The target is a Vibrio protein annotated as containing a cyanophage outer membrane protein-like beta-barrel domain: MIKTISLASVLLFSSVAMAGLSGPYATVSSNSTMTGGSYASKDAALQVGRNMIMDVNGMSSIELSRNVRWDTNDQVDITSFELLNSQVALQEIVTSEGAIAYQPVISVSYEYRARDRD

The starting binder is a nanobody: DVQLVESGGGLVQPGGSLRLSCAASGFTLRNYLMGWFRQAPGKEREFIGSIIPKSDTTFYAVSEKGRFTISRDNSKNTLYLQMNSLRPEDTAVYYCAASEAMFDDGEYDYWGQGTLVTVSS

Folding the sequences together gives this model.
């Protein structure tokens, strides 16, 4: 299994640190990725990736909040999640058997509102 | 309490077909990223494929080459793996698994105990 780290961007999130330290909700932005399997052809990999992007783009705020993992002890407003961008890229790998395979990698960037817990 | 229970394993001849079931309790299966895995003796656990929450979109590892199909019956809260054209190298314990978050890059939180599939003449 391949693990990918979700990153909260401090640059977009400078307003979070400044606005949300002990006050009302502030905007937090983050990124996540998902790998959609492995395929012998690029066309198959792209087709799956395209379907996954369509499913992600159809998510409500609450659905998006459930499907990304945010790493915070702050109070999060699960109705505030907004998808900023989604994309698929192909990752080319060589398997242990020496074959070439293609993996659709879905990347999302999203934002939500959170505030510090007392 | 969350449980996943696989069933449907058994002995099958090469070229045969078998459908595995994974009954979920304690949660609504449709809301989770669900996956199938297998582990042959002496080998690491291998990803087979997954089905995305709420939709019928599935994705598979390249090693299955179109022989396996994942489906979900939401009214029975059950996940299925249809396996066709079985080969001796498909002999393994098969597991279903659930992930709480789709974007956790293959991390699955809940696992069944597995069902043994033996492909032998």
């Amino acid at each position: 299994m391949i693990k990918t780290i979700s990153l909260a961007s401090v640059l977009l999130f400078s307003s979070v640190a400044m606005a949300g330290l002990s006050g009302p909700y502030a905007t937090v932005s983050s990124n996540s990725t998902m790998t959609g399997g492995s395929y012998a052809s690029k066309d198959a990999a792209l087709q799956v990736g395209r379907n996954m992007i369509m499913d992600v783009n159809g998510m409500s705020s609450i659905e998006l909040s459930r499907n990304v993992r945010w790493d915070t002890n702050d109070q999060v407003d699960i109705t505030s999640f907004e998808l900023l961008n989604s994309q698929v890229a192909l990752q080319e790998i060589v398997t242990s058997e020496g074959a070439i395979a293609y993996q659709p990698v879905i990347s999302v960037s999203y934002e939500y509102r959170a505030r510090d817990r007392d | 309490d969350v449980q996943l229970v696989e069933s449907g394993g058994g002995l099958v001849q090469p070229g045969g077909s078998l459908r595995l079931s994974c009954a979920a309790s304690g949660f609504t299966l449709r809301n989770y990223l669900m996956g199938w895995f297998r582990q042959a003796p002496g080998k690491e656990r291998e990803f087979i494929g997954s089905i995305i929450p709420k939709s019928d979109t599935t994705f598979y590892a390249v090693s299955e080459k179109g022989r396996f199909t994942i489906s979900r019956d939401n009214s029975k809260n059950t996940l299925y793996l249809q396996m066709n054209s079985l080969r001796p190298e498909d002999t393994a314990v098969y597991y279903c698994a659930a992930s709480e978050a789709m974007f956790d890059d293959g991390e699955y939180d809940y696992w069944g105990q597995g069902t043994l599939v033996t492909v032998s003449s």

The site combines target strands (S32 to T35, I106, V108), helices (including M52, D55, E63, R66 and N67) and loops (including G36 to Y39, V68 and R69). The nanobody meets it mainly through CDR2 and CDR3. Numbering is sequential along each chain, and all mutations are in the binder. Each variant is compared with the reference, the best design so far. All structures and outcomes are computed, and none has been tested experimentally.

What does K54Q/S99A/A101G/D105S do? Binder K54 forms a salt bridge with target E63, A101 touches target N67 and R69, D105 touches target K3, and S99 has no steady contact.

Prediction: Predicted binding is improved, and this variant becomes the reference. Q54 rests against target E63, G101 only grazes the target, and S105 hydrogen-bonds to target R69. Binder D104 trades its salt bridge with target R69 for a hydrogen bond to target S32. Glycine may let CDR3 settle differently, but no mutation can be credited alone.

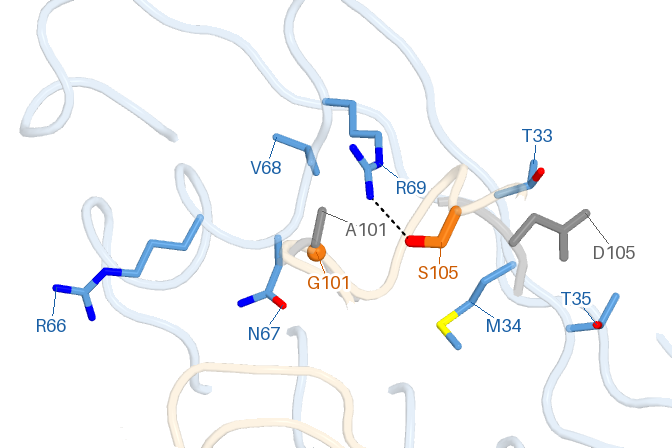
D105S and A101G near target N67 and R69, with old side chains gray, new ones orange and target residues blue. Here and below, any dashes link polar atoms that lie close in one sampled model; the text counts only contacts that most of the models share.

How does I52S/M102F fare? Binder I52 lies against target M52, while M102 contacts target M34, V56 and N67.

Prediction: The pair is predicted to destabilize the complex greatly, leaving no reliable binding pose. Serine may give up hydrophobic contact, and a rigid ring may not fit where flexible methionine does.

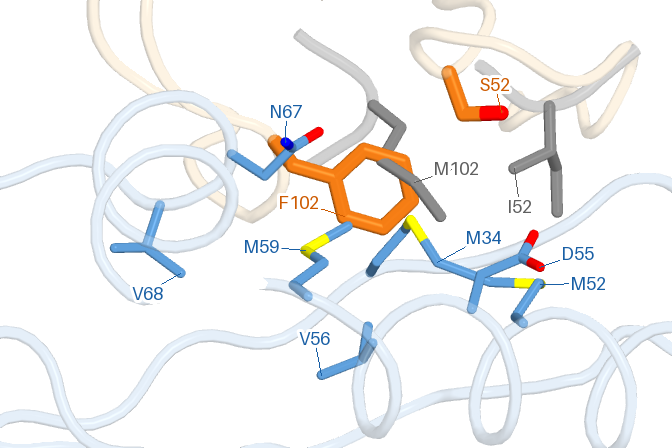
M102F and I52S beside target M34, M52 and N67.

What follows from G101H/F103N? Binder G101 skims target R66, N67 and R69. F103 sits among target S32, T33, M34, V56, N67, V68, I106 and V108.

Prediction: Predicted binding is sharply reduced, and the binder's placement is uncertain. Small, polar asparagine probably suits this largely hydrophobic pocket poorly, though H101 may contribute.

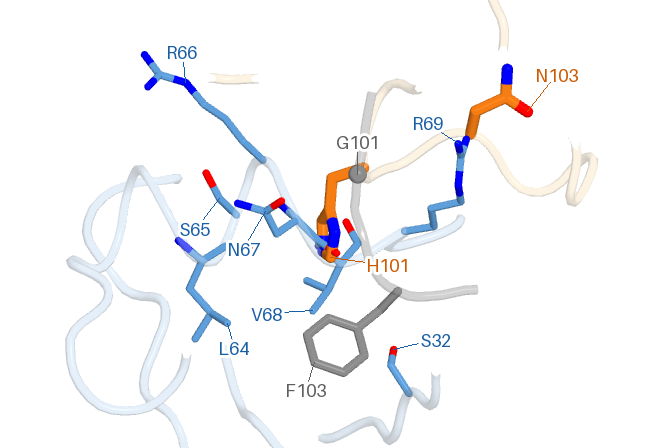
F103N and G101H overlaid on the reference pose near target N67, V68 and R69.

What about P53L/G101S/F103H/D104Y? Binder P53 and G101 brush target N67, F103 fills the pocket, and D104 hydrogen-bonds to target S32 and T33.

Prediction: Modelled binding is again greatly reduced, without a dependable pose. Histidine's more polar ring may replace phenylalanine badly, but the other mutations cloud the cause.

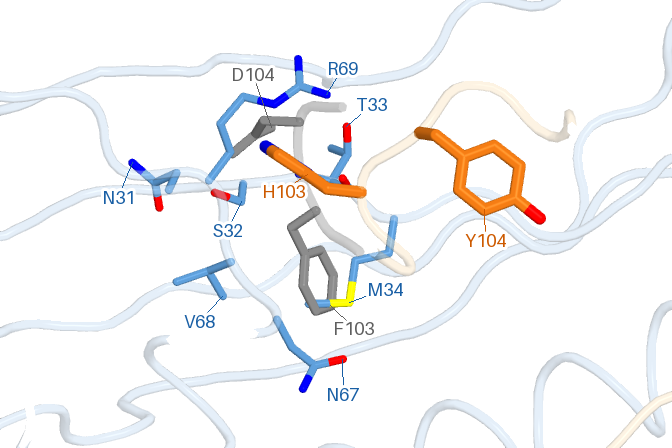
F103H and D104Y with target S32, T33 and M34.

How does the complex respond to E100W/M102Y/F103N/D109E? Binder E100 grazes target R66 and R69, M102 and F103 make backbone hydrogen bonds with target N67, and D109 forms a salt bridge with target R69.

Prediction: Strong destabilization is predicted, and no clear arrangement emerges. Replacing both M102 and F103 plausibly disrupts the hydrophobic surface that CDR3 presents.

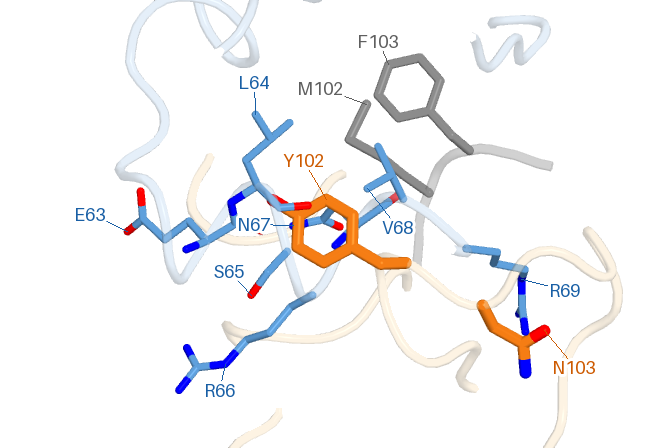
M102Y and F103N placed on the reference pose by target R66, N67 and V68.

What does Q54Y do alone, where the glutamine rests against target E63?

Prediction: It is predicted to stabilize the complex and is carried forward. Y54 keeps the contact with target E63, although binder V62 loses a backbone hydrogen bond to target S38. The ring probably offers the helix a broader surface.

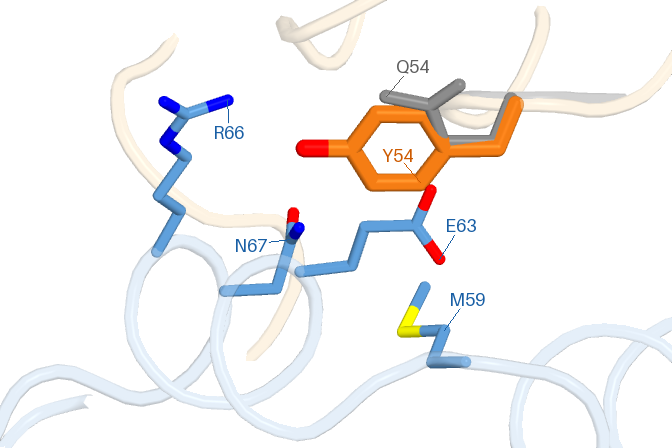
Q54Y beside target M59 and E63.

What happens with Y54F/F59Y? Binder Y54 touches target E63, and F59 covers target M34, G36, G37 and M52.

Prediction: Predicted binding is reduced. Both rings keep their partners, so the contacts do not explain the loss. Either removing a hydroxyl at 54 or adding one beside the target methionines could be responsible.

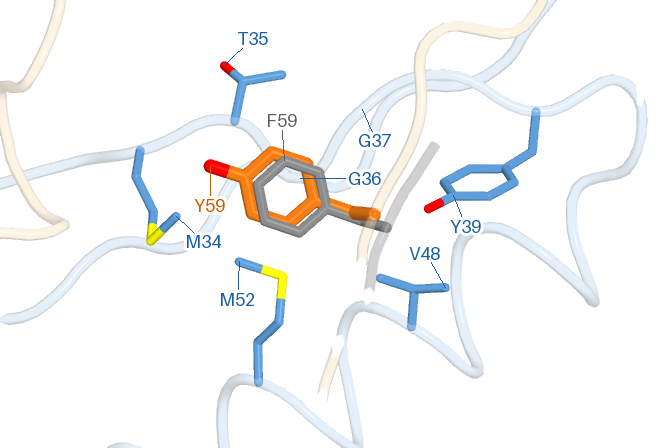
F59Y among target M34, G36, G37 and M52.

What is the effect of I52V/Y54F/F103V/D109Q? Binder I52 contacts target M52 and D55, Y54 meets target E63, F103 occupies the pocket, and D109 now lacks a steady partner.

Prediction: Expected binding is much reduced, with the pose unresolved. Valine is hydrophobic but may be too short at 103, although this variant does not isolate that effect.

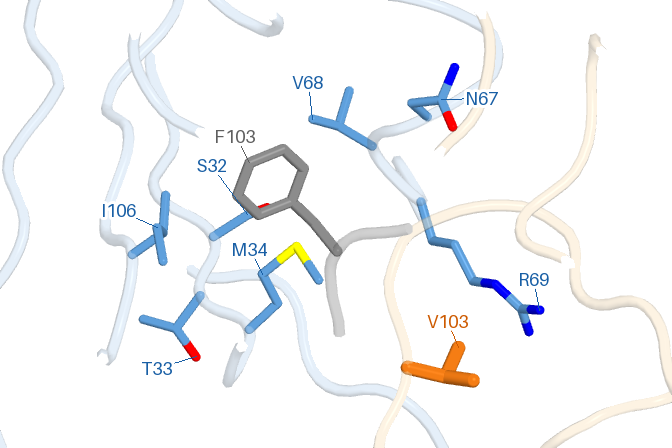
F103V superimposed on the reference pose near target M34, V68 and I106.

Where does A99W/F103Y/G106W/E107F lead? Of these binder residues, only F103, in its pocket, touches the target consistently.

Prediction: The set is predicted to destabilize the complex severely, and the binder cannot be placed reliably. A hydroxyl in the pocket or three added bulky rings in CDR3 could be the cause.

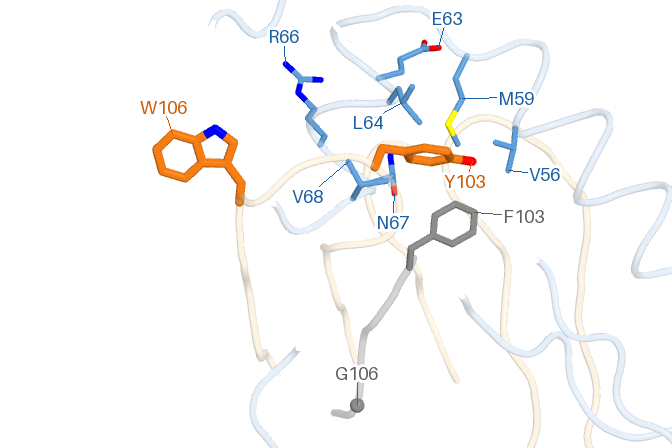
F103Y and G106W laid over the reference pose near target V56, N67 and V68.

Does R30F/P53L matter? Binder R30 only brushes target E63, and P53 lightly meets target M59 and N67.

Prediction: Predicted binding is greatly reduced, with no trustworthy pose. Such faint contacts hardly explain this. Proline may help shape CDR2, but neither mutation is tried alone.

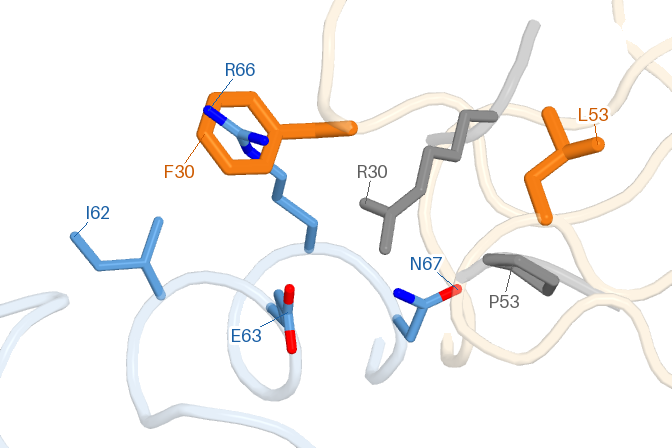
R30F and P53L overlaid on the reference pose by target E63 and N67.

What does N31R bring, given that binder N31 just reaches target R66?

Prediction: This mutation is predicted to destabilize the complex. R31 presses against target R66, and repulsion between their positive charges likely outweighs the added contact.

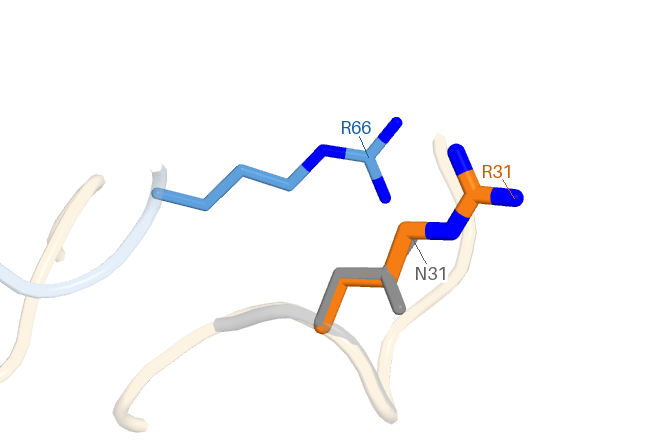
N31R next to target R66.

How does Y54H/F103N compare, replacing the binder rings beside target E63 and in the pocket?

Prediction: Computed binding is sharply reduced, and the pose is uncertain. Lost pocket filling is the likeliest reason, though Y54H may add to it.

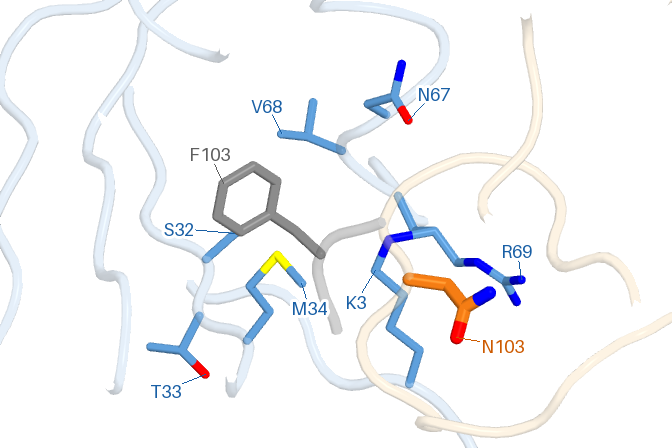
F103N set on the reference pose with target S32, M34 and V68.

What comes of M102L/E107P? Binder M102 contacts target M34, V56 and N67, while E107 has no regular partner.

Prediction: A large destabilization is predicted, with no settled pose. Branched leucine may fit less well than methionine, or proline may distort CDR3.

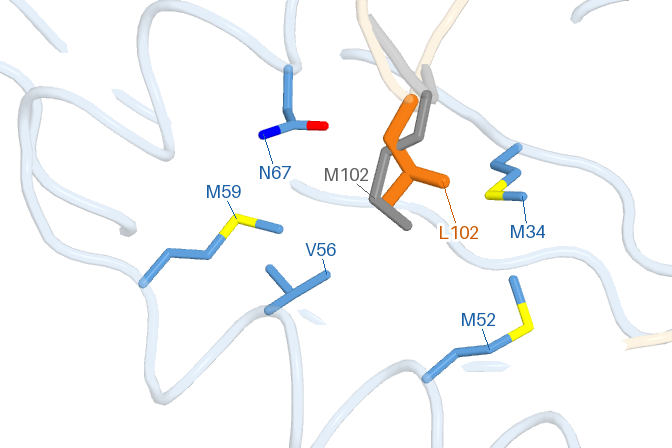
M102L near target M34, V56 and N67.

And R30N/F103Y, where binder R30 grazes target E63 and F103 lies in the pocket?

Prediction: Predicted binding is heavily reduced, leaving the placement in doubt. Both variants with F103Y fare badly, suggesting that the pocket disfavors a hydroxyl, though neither isolates it.

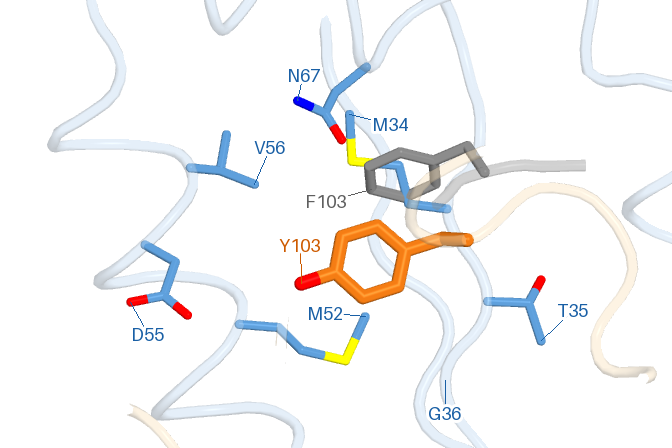
F103Y with target M34, V56 and N67.

What results from E100R/D104H? Binder E100 skims target R66, and D104 hydrogen-bonds to target S32 and T33.

Prediction: Predicted binding is improved, giving a new reference with a shifted pose. H104 lies against target N67 and R69, while R100 only skims target R66. Binder E107 gains a salt bridge with target R69 and M102 reaches target M52, although F103 loses target V56. The gain may come from this rearrangement, and the two mutations cannot be separated.

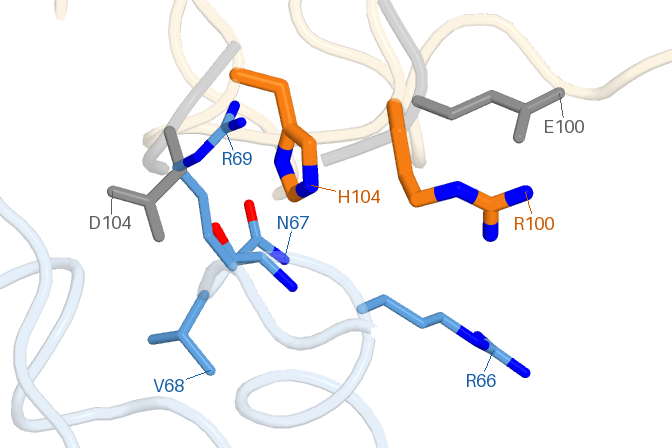
D104H and E100R near target R66, N67 and R69, with the previous binder laid onto the new pose.

What does F103S do alone? Binder F103 now contacts target S32, T33, M34, N67, V68, I106 and V108.

Prediction: It is predicted to destabilize the complex greatly, and no credible pose remains. Serine could still make the backbone hydrogen bond to target N67, so the loss points to the ring itself.

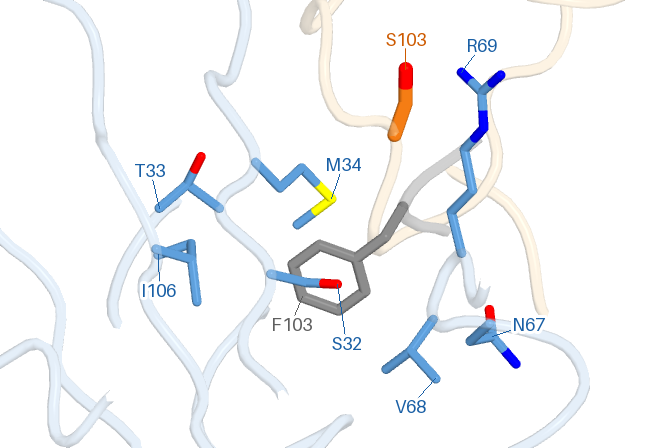
F103S among target M34, V68 and I106.

What changes with S55N/G101Y? Binder S55 hydrogen-bonds to target D55, and G101 brushes target R66 and N67.

Prediction: Modelled binding is greatly reduced. N55 keeps the hydrogen bond, and Y101 contacts target N67, V68 and R69, but binder E107 loses its salt bridge with target R69. Tyrosine may displace better interactions, although S55N could share the blame.

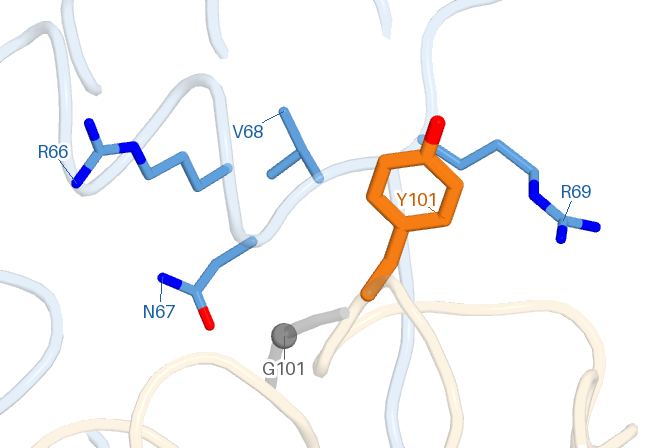
G101Y beside target N67, V68 and R69.

The best design carries K54Y/S99A/E100R/A101G/D104H/D105S, and its predicted binding is greatly improved over the start: DVQLVESGGGLVQPGGSLRLSCAASGFTLRNYLMGWFRQAPGKEREFIGSIIPYSDTTFYAVSEKGRFTISRDNSKNTLYLQMNSLRPEDTAVYYCAAARGMFHSGEYDYWGQGTLVTVSS

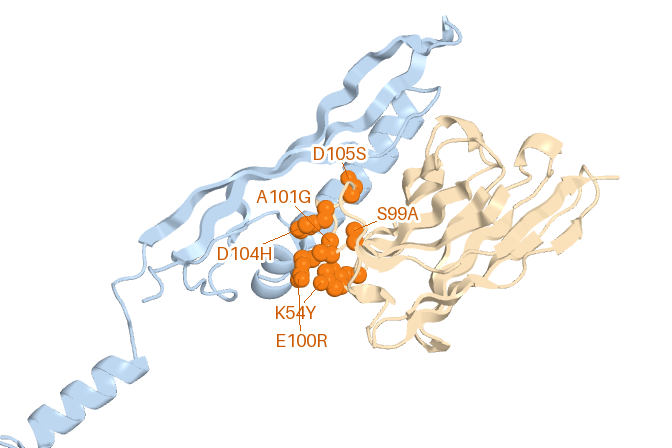
The final complex, with the target pale blue, the binder pale orange and side chains that differ from the start as orange spheres.

The predictions favor, most clearly, phenylalanine at binder position 103, in the pocket around target M34, V68, I106 and V108. Beside it they favor flexible M102 and small G101, with H104 and acidic E107 meeting target R69, though these preferences rest on combined mutations.

In CDR2, tyrosine is preferred to glutamine at 54, against target M59 and E63. The best model also keeps hydrophobic I52 and F59 against target M52, and small, polar S55 and T57 hydrogen-bonded to target D55. Framework Y60 and V62 hold target S38 and Y39.

The predictions argue against smaller or more polar residues at binder 103 and arginine at 31, next to target R66. More tentatively, they discourage bulk at 101 and replacing P53 or M102.